A methionine in a loop, followed directly by a proline and a glycine, is the most distinctive residue of this site on a bacterial DUF4242 domain-containing protein. The binder is a helical minibinder of 69 residues. Every structure and binding effect described here is a computational prediction, with no experimental measurement behind it.

Target sequence: MPQFVIEREMPGAGKLGPEELKGASQGSCNVLRELGPEIQWVHSYVTDDKIYCVYRAPSEELIRKHAVTAGFPANSIAQVRATIDPTTAE

Starting binder: SVRRELRRVAEQFLREHGDRLSENKRRKVREAMRRPSADRILFLYIAASALSKELGERFHDLLQAFKRQ

Structure prediction before any mutation:
Amino acid sequence: MPQFVIEREMPGAGKLGPEELKGASQGSCNVLRELGPEIQWVHSYVTDDKIYCVYRAPSEELIRKHAVTAGFPANSIAQVRATIDPTTAE
Amino acid sequence: SVRRELRRVAEQFLREHGDRLSENKRRKVREAMRRPSADRILFLYIAASALSKELGERFHDLLQAFKRQ
Repeated sequence: MPQFVIEREMPGAGKLGPEELKGASQGSCNVLRELGPEIQWVHSYVTDDKIYCVYRAPSEELIRKHAVTAGFPANSIAQVRATIDPTTAE
Repeated sequence: SVRRELRRVAEQFLREHGDRLSENKRRKVREAMRRPSADRILFLYIAASALSKELGERFHDLLQAFKRQ
């Protein structure tokens, strides 16, 4: 299944506390339940002013539908072509 | 007050970007103005960030201020 990295510009995201991150996560999960099992949230990285989300889905269209339905920014959606780490150098 | 400023910024959000929101989302904005809560202001922050960095920043600040009360 294709994998995507979504860049979301969210001013002050890095200052959100555990309760706000929980609330945002619940909002995402509510829409994921509505859309069905073909779209899967893997995890996200929260930085100072951006959230980078990793998803598996059959298409960019479904990723964008999740973002629109949940009301999340989706400033960039990039399909993952390869995953590399130190073992790739071995 | 935090409530008055929240109403003012949320009204600006609806005025400037309401046509890009579904009716369900517009209803949620109006509820956040009428009965603010941390969860409702979080919704405003996320929704506004999708449409305007400036309004996202303002709702972020309002969320933090609301929590301090």

The site comprises the target's loop from Met10 to Gly12, a helical patch around Glu20 and Ala24, and the stretch from Val68 to Pro73, where a helix gives way to a loop. All substitutions are in the binder. Each mutant is made from the running best, initially the starting binder, and compared with it.

## Mutant 1

Problem: What does Glu57Arg/Gln64Met, in helix 4, do to predicted binding?

Solution: Predicted binding is stronger, and this mutant becomes the running best. Arg57 lies against target Pro11, as the glutamate did, and adds a salt bridge to target Asp49. Met64, like the glutamine, only grazes target Lys15 and Leu16, while binder Ile46 loses contact with target Met10. Replacing a negative charge near an aspartate plausibly helps, but neither substitution is tested alone.

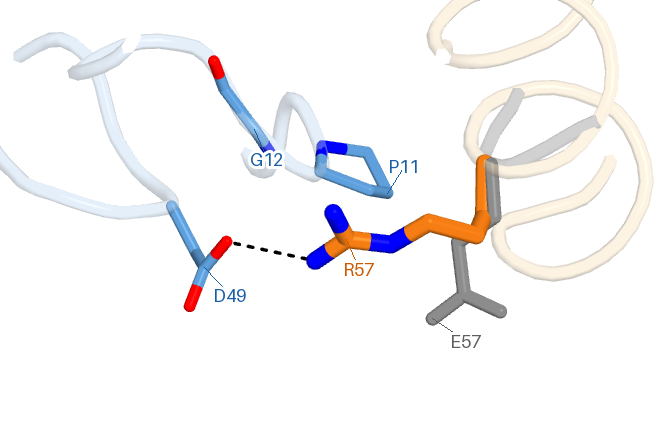
Glu57Arg beside target Pro11, Gly12 and Asp49, with the old side chain gray, the new one orange and target residues blue. In every panel, a dashed line is a polar contact in that particular model; the text follows the consensus of the predictions, so the two can differ.

## Mutant 2

Problem: How does Ile46Asn/Gly56Ile, spanning helices 3 and 4, fare?

Solution: The calculation strongly disfavors it and finds no reliable binding arrangement. Ile46 rested against target Ala24 and Phe72, a nonpolar patch that should suit asparagine poorly. Gly56 just brushed target Pro11, where a branched side chain may not fit. Either substitution could be responsible.

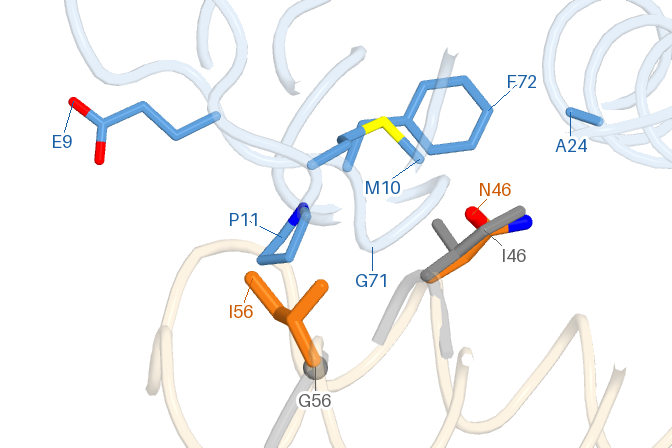
Ile46Asn/Gly56Ile laid onto the earlier design's pose, with target Met10, Pro11, Ala24 and Phe72.

## Mutant 3

Problem: What follows from Leu63Phe in helix 4?

Solution: Predicted binding is much weaker. Leu63 hardly reached target Leu16 and Glu20, whereas the ring presses against Glu20. Binder Ala50 gains contact with target Phe72, and binder Met64 with target Lys15. However, binder Leu42 leaves target Gly23, and binder Lys67 no longer lies along Glu20. The extra bulk seems to disturb the neighboring fit.

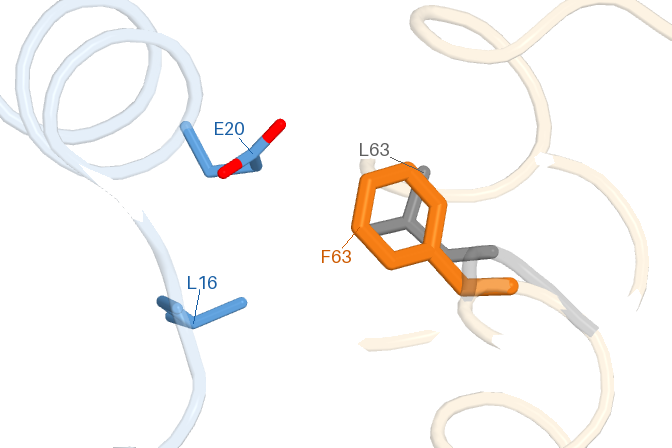
Leu63Phe with target Leu16 and Glu20.

## Mutant 4

Problem: How does the calculation judge Lys25Arg/Arg57Leu, in helices 2 and 4?

Solution: It is heavily disfavored, and the complex cannot be modelled with confidence. Lys25 donated hydrogen bonds to the backbone of target Val68 and Thr69, a geometry that arginine's broader tip may not match. Leucine cannot reproduce the salt bridge from Arg57 to target Asp49. The two effects cannot be separated.

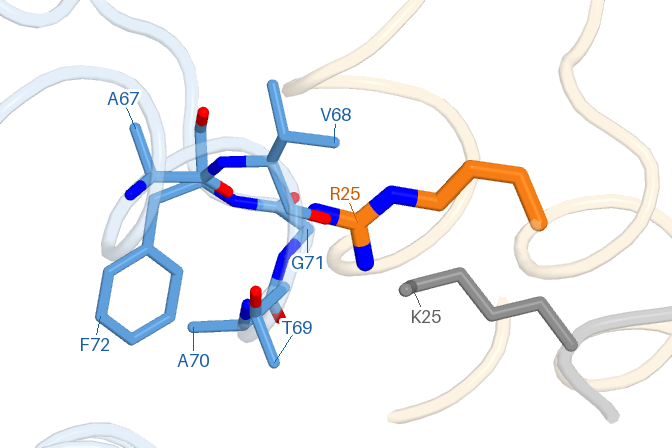
Lys25Arg laid onto the earlier design's pose, near target Val68, Thr69 and Ala70.

## Mutant 5

Problem: What is the effect of Tyr45Ser/Arg57Glu, in helices 3 and 4?

Solution: Predicted binding is far weaker, with no dependable placement of the binder. Tyr45 hydrogen-bonded to the backbone of target Met10, Pro11 and Ala13 and nestled against Met10, Pro11 and Leu16. Serine keeps a hydroxyl but lacks the ring's reach and surface. Because the starting binder docked with Glu57, losing the tyrosine is the likelier cause, though the charge reversal may contribute.

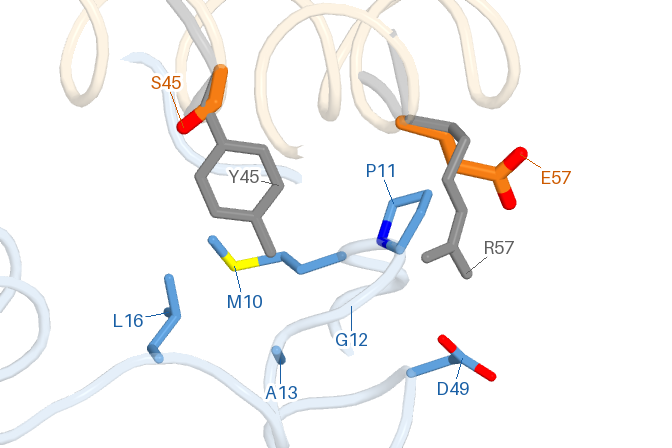
Tyr45Ser/Arg57Glu laid onto the earlier design's pose, with target Met10, Pro11, Leu16 and Asp49.

## Mutant 6

Problem: Where does Tyr45Arg/Met64Ile, also in helices 3 and 4, leave predicted binding?

Solution: Much weaker, and the binder's position is uncertain. Arginine is long and can donate hydrogen bonds, but it would put a charge where the tyrosine ring met target Met10 and Leu16. Met64 had only marginal target contact, so suspicion falls mainly on position 45, without proof.

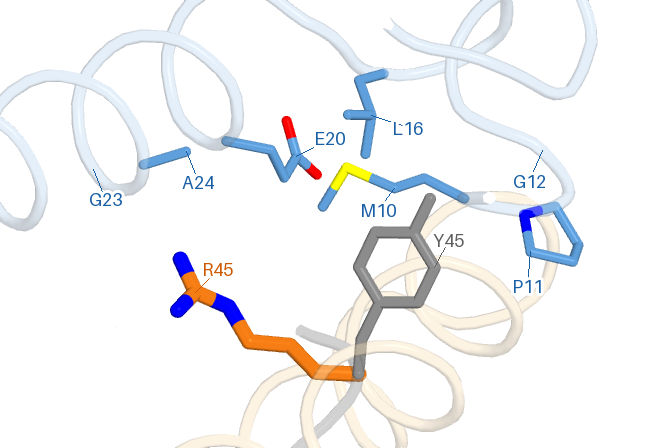
Tyr45Arg with target Met10, Pro11, Leu16 and Glu20.

## Mutant 7

Problem: How does Ser49Ala/Met64Phe, in the same two helices, compare?

Solution: The calculation disfavors it by a wide margin and settles on no trustworthy complex. Binder Ser49 sat against target Met10, and alanine removes only its hydroxyl. Phenylalanine brings a rigid ring to a position that skimmed target Lys15 and Leu16. Crowding is possible, but the earlier contacts do not explain so large a loss.

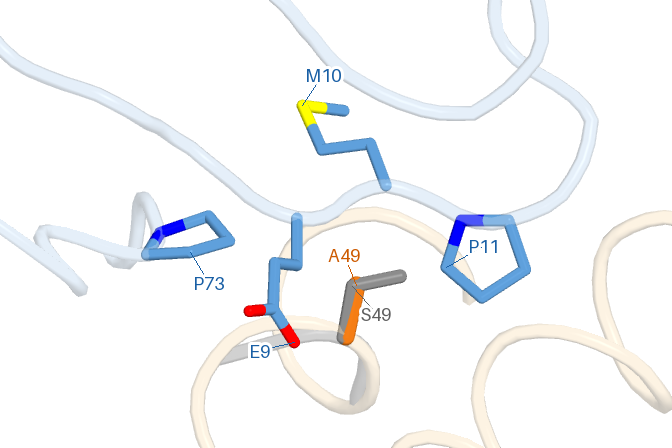
Ser49Ala laid onto the earlier design's pose, near target Met10, Pro11 and Pro73.

## Mutant 8

Problem: What happens with Gly56Met in helix 4?

Solution: Predicted binding is far weaker. The methionine reaches target Met10 and Pro11, and binder Ser49 gains a hydrogen bond to the backbone of target Gly71 and contact with Pro73. Yet binder Lys25 loses its bonds to target Val68 and Thr69, and binder Tyr45 slips off Pro11. The added side chain probably shifts the binder, which would also fit the result for the mutant containing Gly56Ile.

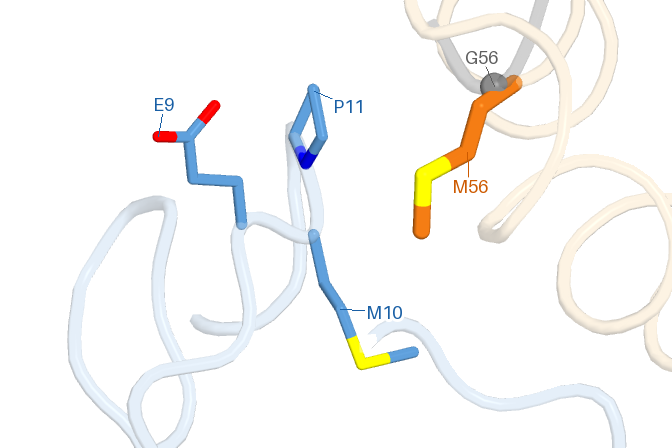
Gly56Met with target Glu9, Met10 and Pro11.

## Mutant 9

Problem: Does Arg57Lys, in helix 4, alter predicted binding?

Solution: It is essentially unchanged, and the running best keeps arginine. Lysine preserves the contact with target Pro11 but not the salt bridge to target Asp49. That bridge therefore looks dispensable, although a long, positively charged side chain may still be useful.

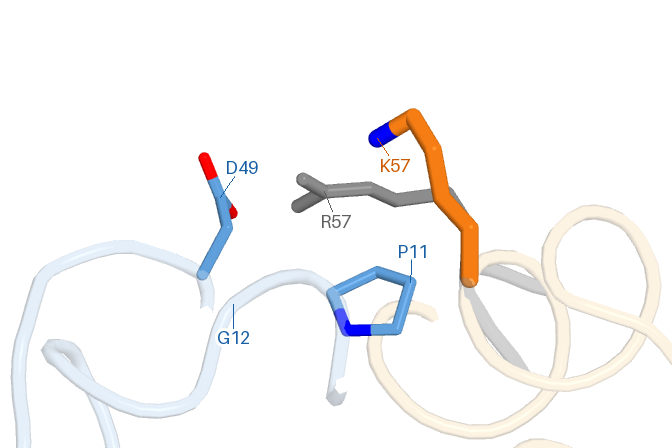
Arg57Lys beside target Pro11, Gly12 and Asp49.

## Mutant 10

Problem: What does the calculation make of Tyr45Ile/Lys67Met, in helices 3 and 4?

Solution: This pair is sharply disfavored and yields no credible docking. Isoleucine is nonpolar but cannot make tyrosine's side-chain hydrogen bonds to the target's Met10 loop. Methionine cannot keep the salt bridge from Lys67 to target Glu20. Serine, arginine and isoleucine at position 45 all accompany large losses, suggesting that both ring and hydroxyl matter, though each came with another substitution.

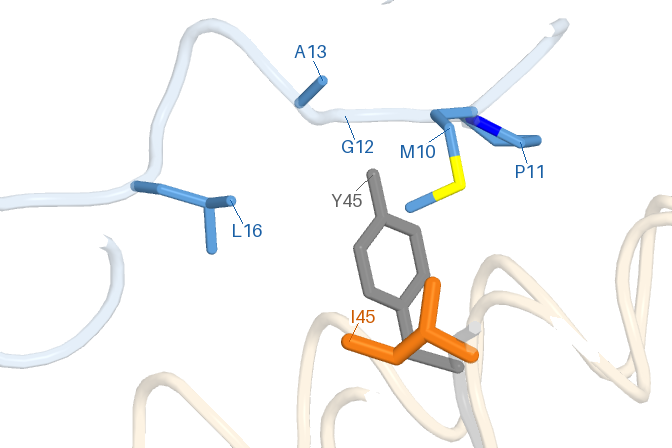
Tyr45Ile with target Met10, Pro11, Ala13 and Leu16.

## Mutant 11

Problem: What does Ala47Gln, in helix 3, do?

Solution: The calculation favors it, and it joins Arg57 and Met64 in the running best. Ala47 scarcely reached target Gly71, while the longer glutamine hydrogen-bonds to the backbone of target Ala70. Carbonyls at the end of a helix often lack partners, so an amide donor plausibly suits this spot.

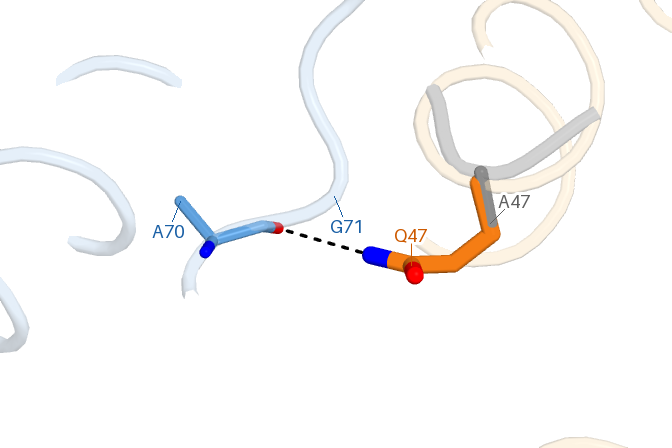
Ala47Gln beside target Ala70 and Gly71.

## Mutant 12

Problem: How does Phe13Leu, in helix 1, affect predicted binding?

Solution: It stays about level, and the substitution is not carried forward. Neither side chain makes lasting contact with the target, and leucine presumably serves the binder's own fold about as well.

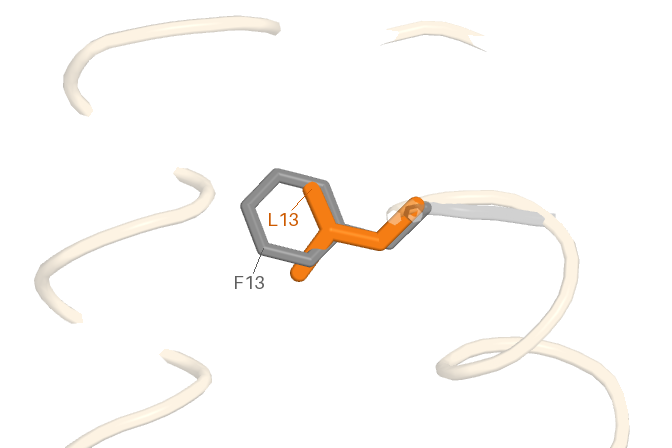
Phe13Leu, with no target residue close enough to be drawn.

## Mutant 13

Problem: What is the outcome of Lys25Asn in helix 2?

Solution: Predicted binding is weaker. Lysine's hydrogen bonds to the backbone of target Val68 and Thr69 disappear, and asparagine finds no stable contact in their place. It is probably too short, and it lacks the positive charge that complements the carbonyl end of a helix.

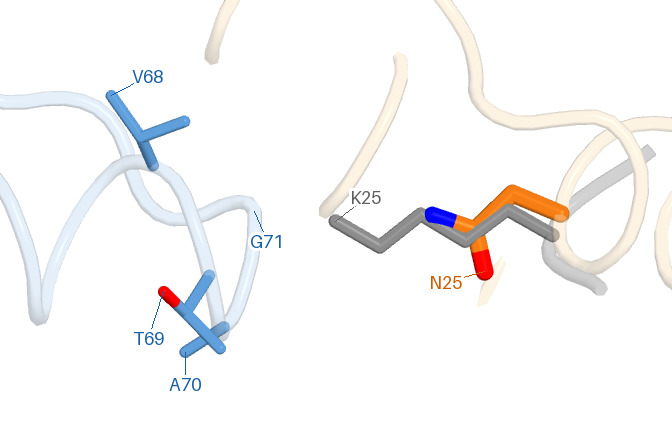
Lys25Asn near target Val68, Thr69 and Ala70.

## Mutant 14

Problem: How does Val9Ala/Lys25Asn, in helices 1 and 2, compare with the running best?

Solution: It is disfavored by the calculation. Binder position 9 has no persistent target contact as valine or alanine, and Asn25 again misses target Val68 and Thr69. Since Lys25Asn alone is disfavored, it could account for the result.

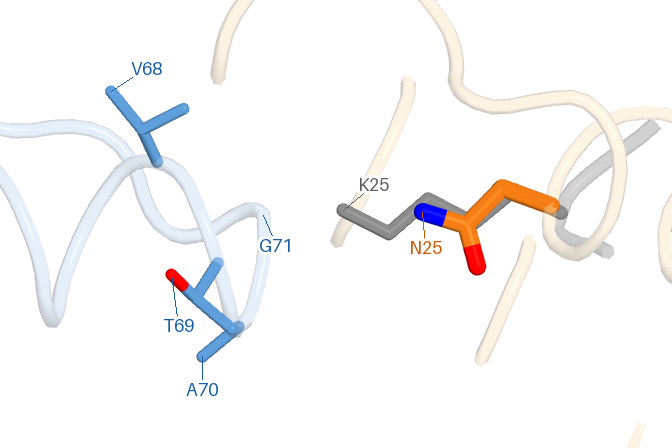
Lys25Asn in the double mutant, with target Val68, Thr69 and Ala70.

## Mutant 15

Problem: What comes of Lys67Trp in helix 4?

Solution: The calculation gives weaker binding. Tryptophan still lies against target Glu20 and hydrogen-bonds to it, but the salt bridge is gone. A neutral donor appears to be a poorer partner for this carboxylate than a charged amine.

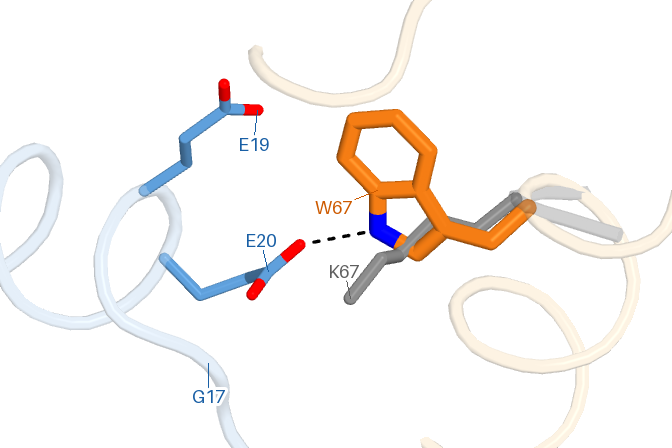
Lys67Trp beside target Gly17, Glu19 and Glu20.

## Mutant 16

Problem: What is the result of His60Val in helix 4?

Solution: Predicted binding is about the same, so histidine stays. His60 touched target Pro11, Gly12 and Lys15 and hydrogen-bonded to the Gly12 backbone. Valine keeps only nonpolar contact with Gly12. Meanwhile, binder Asp61 forms a salt bridge with target Lys15 and binder Met64 settles against that lysine, which may offset the loss.

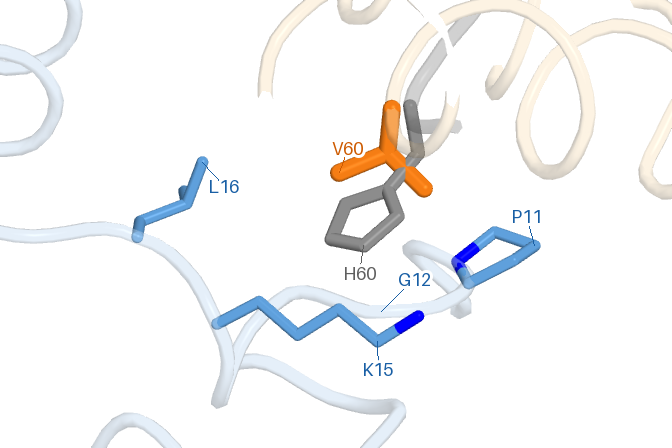
His60Val with target Pro11, Gly12, Lys15 and Leu16.

## The overall best

The best design is mutant 11, which carries Ala47Gln/Glu57Arg/Gln64Met. Its predicted binding is far stronger than that of the starting binder, and its interface is modelled with confidence. In this model, binder Arg57 contacts target Pro11 without a steady salt bridge to Asp49.

Final binder: SVRRELRRVAEQFLREHGDRLSENKRRKVREAMRRPSADRILFLYIQASALSKELGRRFHDLLMAFKRQ

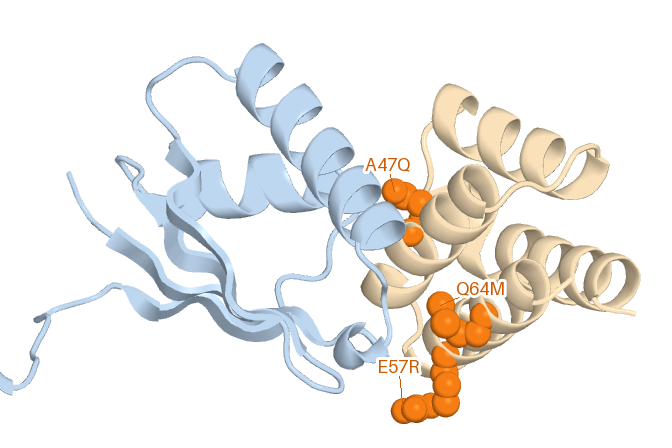
The whole final complex, with the target pale blue, the binder pale orange and the side chains that differ from the start as orange spheres.

## What this target wants

At the center, the predictions favor an aromatic hydrogen-bond donor, binder Tyr45, against target Met10, Pro11 and Leu16, and a nonpolar Ile46 against target Ala24 and Phe72. Both preferences are inferred from double mutants. Around them, binder Leu42 covers target Glu20 and Gly23, and the small Ser49 and Ala50 fit against target Met10, Phe72 and Pro73.

At the edges, the predictions favor long polar side chains. Binder Lys25 and Gln47 reach the target backbone from Val68 to Ala70, and binder Lys67 pairs with target Glu20, each supported by a single substitution. Binder Lys53 also pairs with target Glu9, but was never varied. Arginine and lysine serve about equally at binder position 57, and position 60 tolerates valine.

The calculations argue against replacing Tyr45, shortening Lys25, removing the charge of Lys67, or adding bulk at binder Gly56 and Leu63. At those last two positions, larger side chains make new contacts but displace existing ones, and predicted binding is much weaker.